User: A tryptophan in a loop marks this site on the Daphnia E3 ubiquitin-protein ligase RNF180. The starting design is a 94-residue helical minibinder.

Target: MSEFYVRCRKCRSKLIAPDEKDCITTCHGSGSSPRVGDEQCFIEKSILYLKDEQLPKWLETLVQNSSWTKGKIVCPSCDARLGTFDFLSGQKCQCQHYVLPSVRLTSSKVDMLNS

Starting binder: SPPPAVALRILLERLRGMPPEETEWIQFNIARIARFWLRFLEEEEASEEAEEESEEERAERRERIELLRELLQVAERGREEDKEEVIRLLEEVL

Backbone model:
Amino acid sequence: MSEFYVRCRKCRSKLIAPDEKDCITTCHGSGSSPRVGDEQCFIEKSILYLKDEQLPKWLETLVQNSSWTKGKIVCPSCDARLGTFDFLSGQKCQCQHYVLPSVRLTSSKVDMLNS
Amino acid sequence: SPPPAVALRILLERLRGMPPEETEWIQFNIARIARFWLRFLEEEEASEEAEEESEEERAERRERIELLRELLQVAERGREEDKEEVIRLLEEVL
């Protein structure tokens, strides 16, 4: 029986298990209440944002190995580049009310299947 | 090894040069790194190896835990008026 996973598009290894899917978030975070002045905000679909407090262990280890600075995210099985993380810089959402999450996967490098 | 201290030293240097109104993102990132370091130290405090440590070693870790708790509490708010308090706490924990 198939289960929902986020998988490496190149080698199909499991990156985020079904019970870990709550780490997936948006540029506004996990549905934060709208603030005064919030308008329609373009949600960047080319980026899959992750909550840095709920990372899968393999990714937490990768970030820890960089001393929590910045780096590329590579697939633990095939080394394909999957994304980036950067704790040394910050960007706000286009609405200017939310700081963007620091850990990011490129949507075209992963498959989010069977939901 | 203090991998979180490396990132925090870099961010401290940058924070010193930033106008207060621009510091929200950096305070949030400081808070995220502090939360991770705090979790690591709390796990270390609860470990069986902690029973073999000197009282000085345990006291030093407990002081760092308390400083990181305070740093996290202040920095996670991301308020511009707290810039100097975040700097002071970083200088004490590092």

How do they fit together?

Reply: Every structure and binding outcome here is computed rather than measured. The binder's first two helices lie across the target's Trp68 and its loop from Phe87 to Gly90, with the acidic Asp52 and Glu60 nearby. The starting design is the current lead.

User: The first candidate has W25G, F36I and F40L. Binder Trp25 covers target Leu88 to Gly90 and Val99, Phe36 touches Glu60 and Trp68, and Phe40 has no steady partner. What happens?

Reply: Predicted affinity is essentially unchanged, so the lead stays. Gly25 has no steady contact, Ile36 meets target Asp52, Trp68 and Phe87, and Leu40 grazes Glu60. Gains and losses may cancel.

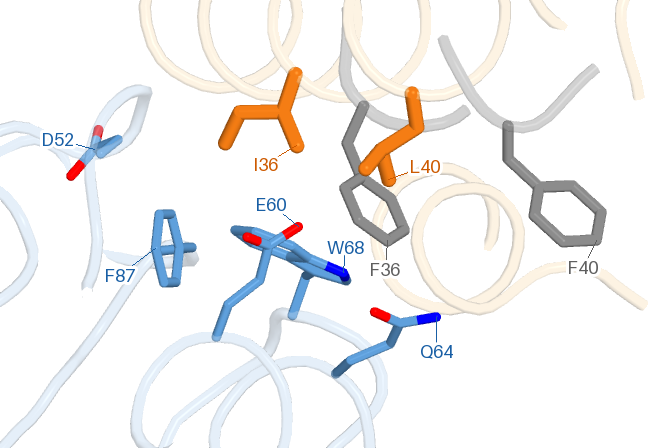
F36I and F40L near target Asp52, Glu60, Trp68 and Phe87, with old side chains gray, new ones orange and target residues blue. Only one of the repeated predictions is pictured each time, with dashes for its possible hydrogen bonds; some don't hold up in repeat predictions, and the text doesn't count them.

User: What about P3D with W25H? Binder Pro3 rests on target Ser67.

Reply: Predicted affinity is lower. Asp3 makes a backbone hydrogen bond with target Ser67, while His25 keeps only Gly90 and Val99. Either swap could be responsible.

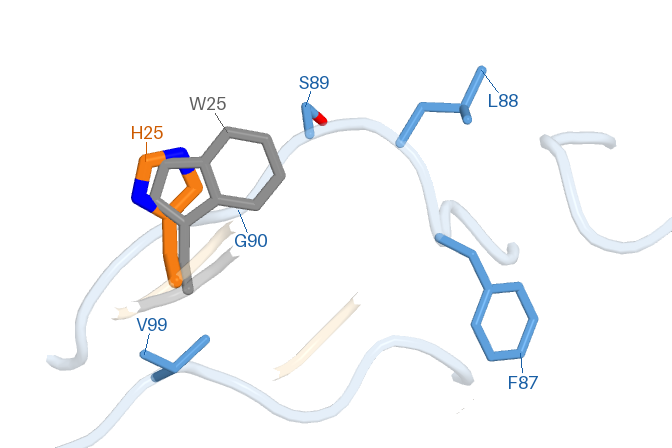
W25H beside target Phe87 to Gly90 and Val99.

User: And N29S with F36L? Binder Asn29 hydrogen-bonds to target Ser102 and the backbone of Phe87 and Ser89.

Reply: This pair lowers predicted affinity. Ser29 retains only the Phe87 bond, and Leu36 lies against target Ser67 and Trp68. Serine is probably too short to replace the amide's network.

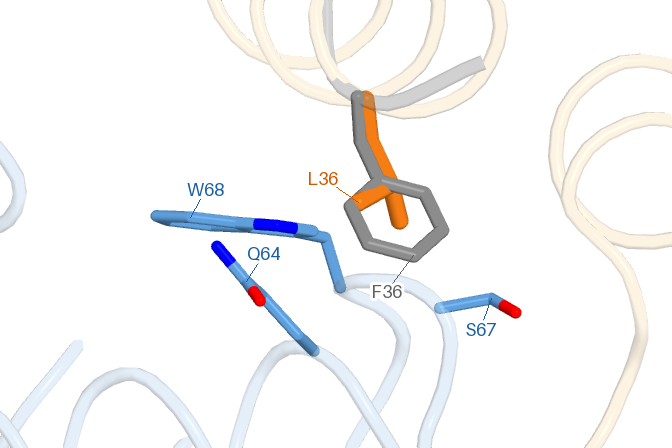
F36L near target Gln64, Ser67 and Trp68, with the old binder laid onto the new pose.

User: Suppose N29S comes with A7E and W25L. Binder Ala7 sits against target Trp68.

Reply: Predicted affinity is far lower, and the binder has no reliable placement. Glutamate may be too large and charged to sit against the tryptophan, though its effect is not isolated.

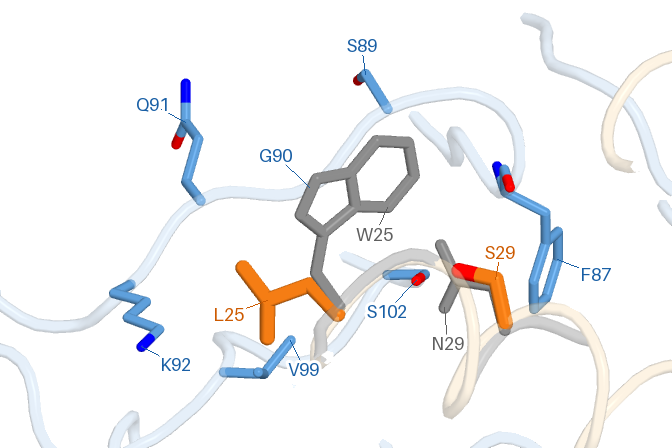
N29S and W25L laid onto the lead's pose, near target Phe87, Ser89 and Val99.

User: How about N29D and R39E? Binder Arg39 forms a salt bridge with target Glu60.

Reply: The result is much lower predicted affinity, with no dependable complex. Aspartate lacks asparagine's hydrogen-bond donor, and Glu39 would face a like charge, so both plausibly hurt.

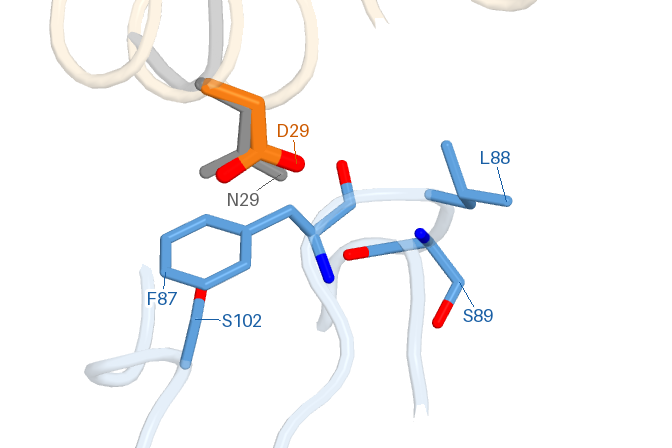
N29D laid onto the lead's pose, beside target Phe87, Ser89 and Ser102.

User: Next are N29V, R32F and F36M. Binder Arg32 leans on target Phe87 and pairs with Asp52.

Reply: Predicted affinity falls sharply, and the arrangement is uncertain. Losing the polar side chains at 29 and 32 would remove hydrogen bonds and a salt bridge, a likely cause.

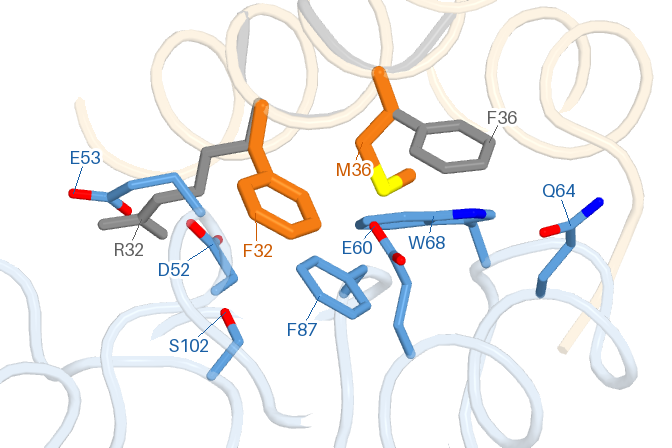
R32F and F36M laid onto the lead's pose, near target Asp52, Trp68 and Phe87.

User: What do A7L and I33L do? Both original residues touch target Trp68.

Reply: They give far lower predicted affinity and no trustworthy pose. Both positions stay nonpolar, so shape is the suspect: leucine may crowd the ring where alanine fits.

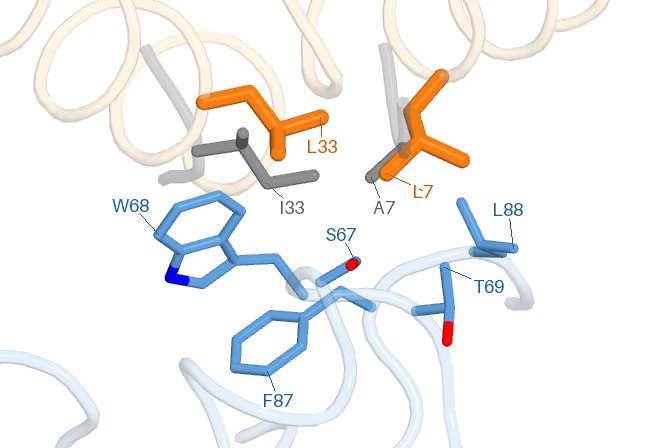
A7L and I33L around target Trp68, Phe87 and Leu88.

User: What if P3G, at the contact with target Ser67, joins N29D and R39E?

Reply: Predicted affinity is again far below the lead's, without a credible placement. Glycine does not rescue the acidic pair.

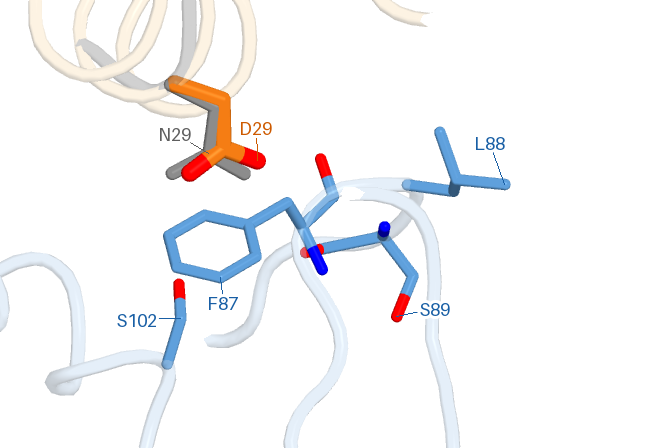
N29D laid onto the lead's pose, by target Phe87 to Ser89 and Ser102.

User: And V6T with N29S? Binder Val6 also touches target Ser67.

Reply: Here predicted affinity is lower. Thr6 has no lasting contact, Ser29 bonds only to target Phe87, and binder Glu24, Trp25 and Phe28 all leave Val99. The weaker network at 29 may loosen that end of the helix.

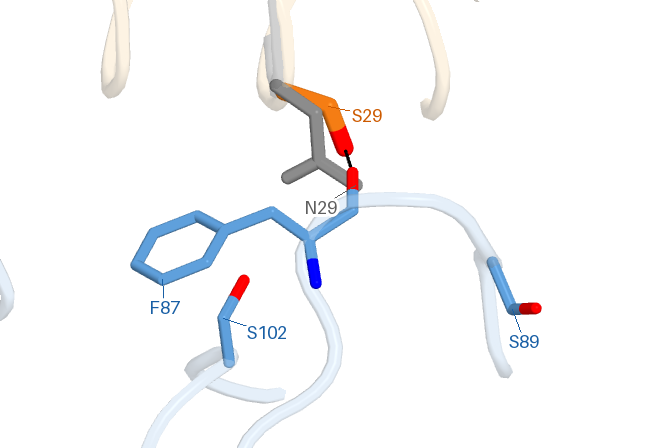
N29S near target Phe87, Ser89 and Ser102.

User: Consider I10H, R14W and F36W. Binder Ile10 presses on target Leu88, and Arg14 bonds to its backbone.

Reply: Predicted affinity drops a long way, and no convincing pose emerges. The bulky new rings may overfill the interface, but the blame cannot be divided.

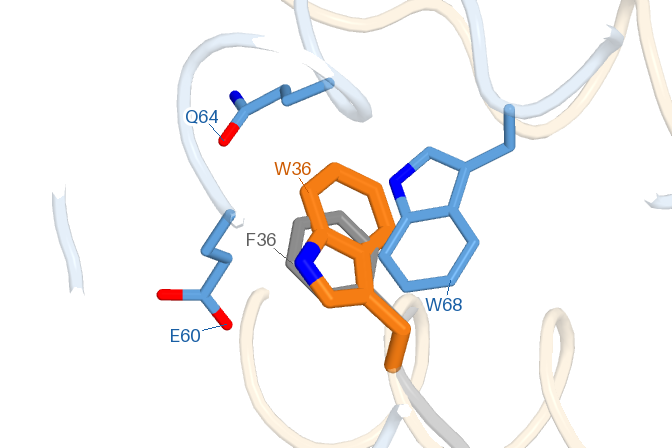
F36W laid onto the lead's pose, near target Glu60, Gln64 and Trp68.

User: What about just W25G and F36I, replacing the rings against target Val99 and Trp68?

Reply: Predicted affinity is higher, making this the current lead. Gly25 skims target Gly90 and Val99, and Ile36 contacts Asp52 and Trp68. Binder Asn29 trades its Ser102 bond for one to Leu88's backbone, Arg35 pairs with Glu53, and Phe40 reaches Trp68. Smaller side chains may let the helix settle differently. Only F40L separates this from the first candidate, so Phe40 appears to matter.

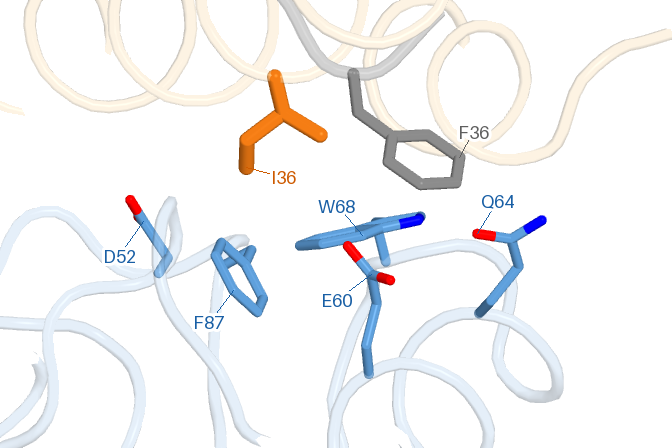
F36I among target Asp52, Glu60, Trp68 and Phe87.

User: From that lead, how do L11M and R32D fare? Binder Leu11 touches target Leu88. Arg32 pairs with Asp52 and now bonds to Ser102 and the backbone of Val99 and Leu100.

Reply: Predicted affinity is far lower, with the binding geometry unresolved. Aspartate cannot donate those bonds and would probably repel target Asp52.

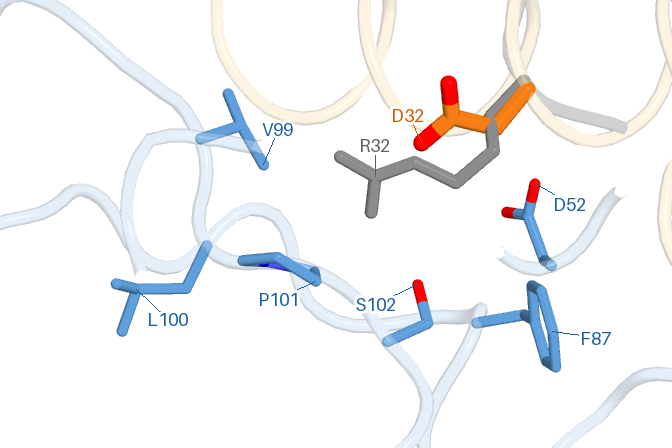
R32D laid onto the lead's pose, near target Asp52 and Val99 to Ser102.

User: And P4F with R14Q? Binder Pro4 lies on target Trp68, while Arg14 both touches and bonds to Leu88.

Reply: That lowers predicted affinity. Phe4 still meets target Trp68, but Gln14 only brushes Leu88, and binder Asn29 loses its Ser89 bond. Glutamine's shorter reach may be the cost.

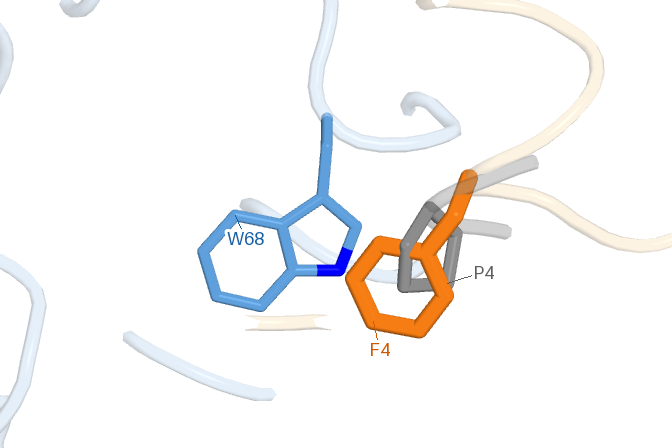
P4F beside target Trp68.

User: What about L11D and R32W, at the contacts with target Leu88 and Asp52?

Reply: Much lower predicted affinity follows, and the model cannot place the binder with confidence. A charge would suit Leu88 poorly, and tryptophan is unlikely to reproduce arginine's bonds.

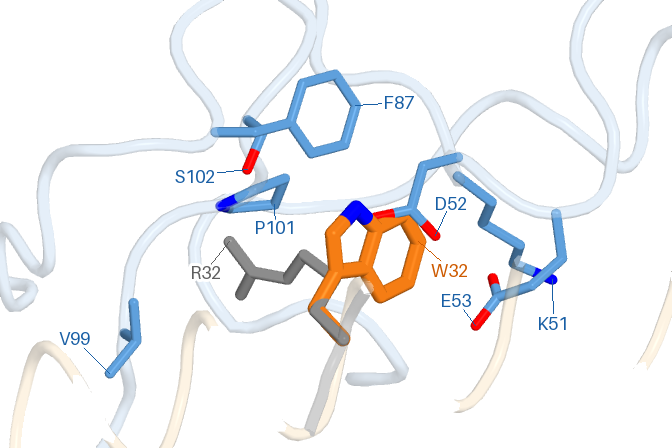
R32W laid onto the lead's pose, near target Asp52, Phe87 and Ser102.

User: Now take G17A, F28V and Q73A. Binder Phe28 rests on target Val99, while Gly17 and Gln73 have no steady target partners.

Reply: This candidate has higher predicted affinity and becomes the current lead. Val28 contacts target Tyr98, and both alanines stay off the interface. They might stabilize their helices, but the contacts don't reveal which swap helps.

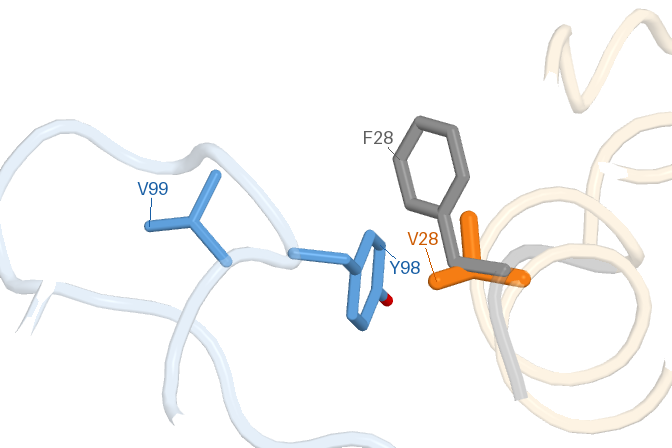
F28V beside target Tyr98 and Val99.

User: And N29L with R32T? In this lead, binder Asn29 touches target Phe87 and bonds to Leu88's backbone, while Arg32 bonds to Leu100's backbone and Ser102.

Reply: Predicted affinity is far lower. Leu29 lies along target Phe87 to Gly90, and Thr32 touches Asp52 and Phe87, but their hydrogen bonds are gone. Packing apparently cannot replace them.

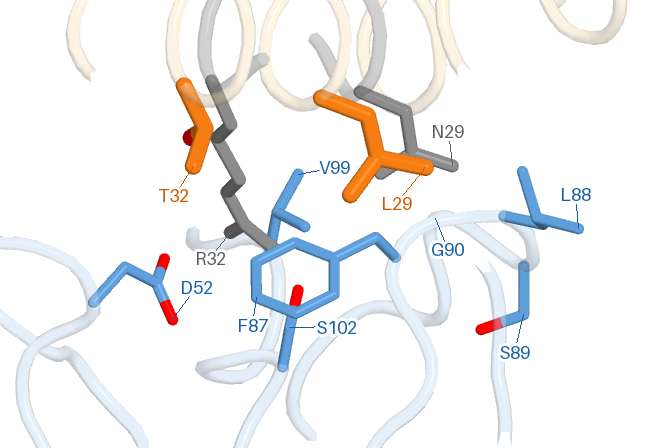
N29L and R32T near target Asp52, Phe87 to Gly90 and Ser102.

User: How about A7N and N29F, at the contacts with target Trp68 and the Phe87 loop?

Reply: The pair sends predicted affinity much lower. Asn7 touches target Trp68 and bonds to its backbone, while Phe29 spreads over Phe87 to Gly90 and Val99. Covering that loop's backbone without bonding to it may be costly, as may enlarging position 7.

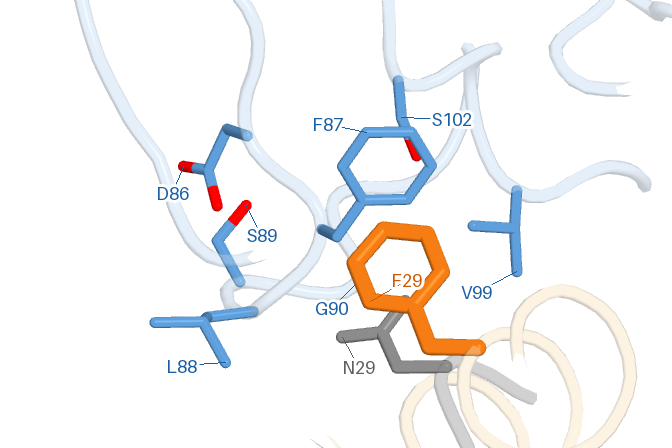
N29F against target Phe87 to Gly90 and Val99.

User: Which design is best overall?

Reply: The one carrying G17A, W25G, F28V, F36I and Q73A. Its interface is confidently modelled, and its predicted affinity is far higher than the starting design's.

Final binder: SPPPAVALRILLERLRAMPPEETEGIQVNIARIARIWLRFLEEEEASEEAEEESEEERAERRERIELLRELLAVAERGREEDKEEVIRLLEEVL

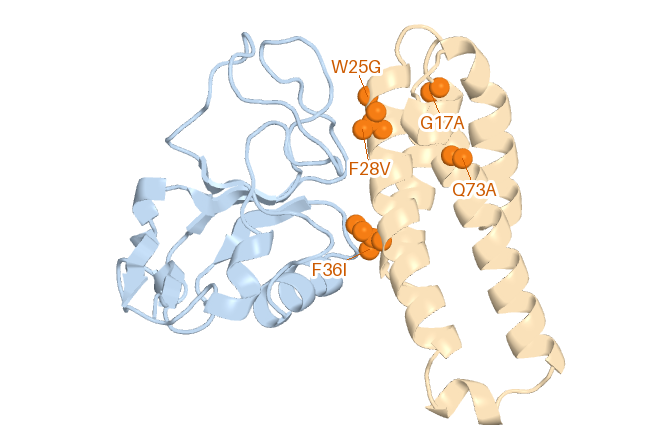
The final complex, with the target pale blue, the binder pale orange and side chains that differ from the start as orange spheres.

User: So what does this target want from a binder?

Reply: The predictions favor closely fitted nonpolar side chains around target Trp68: binder Pro4, a small Ala7, a branched Ile36 and an aromatic Phe40. Binder Ile10, Leu11 and the long Arg14 cover target Leu88, while Ile33 meets Phe87.

They also favor hydrogen-bond donors at the loops, with binder Asn29 at the backbone of target Leu88 and Arg32 at Leu100 and Ser102. Binder Arg35 and Arg39 supply positive charge for target Glu53 and Glu60. Positions 25 and 28 do well without large rings.

Since the swaps come in groups, the warnings are inferences. The predictions argue against enlarging Ala7, replacing Asn29 or Arg32, and putting acidic side chains opposite the target's own.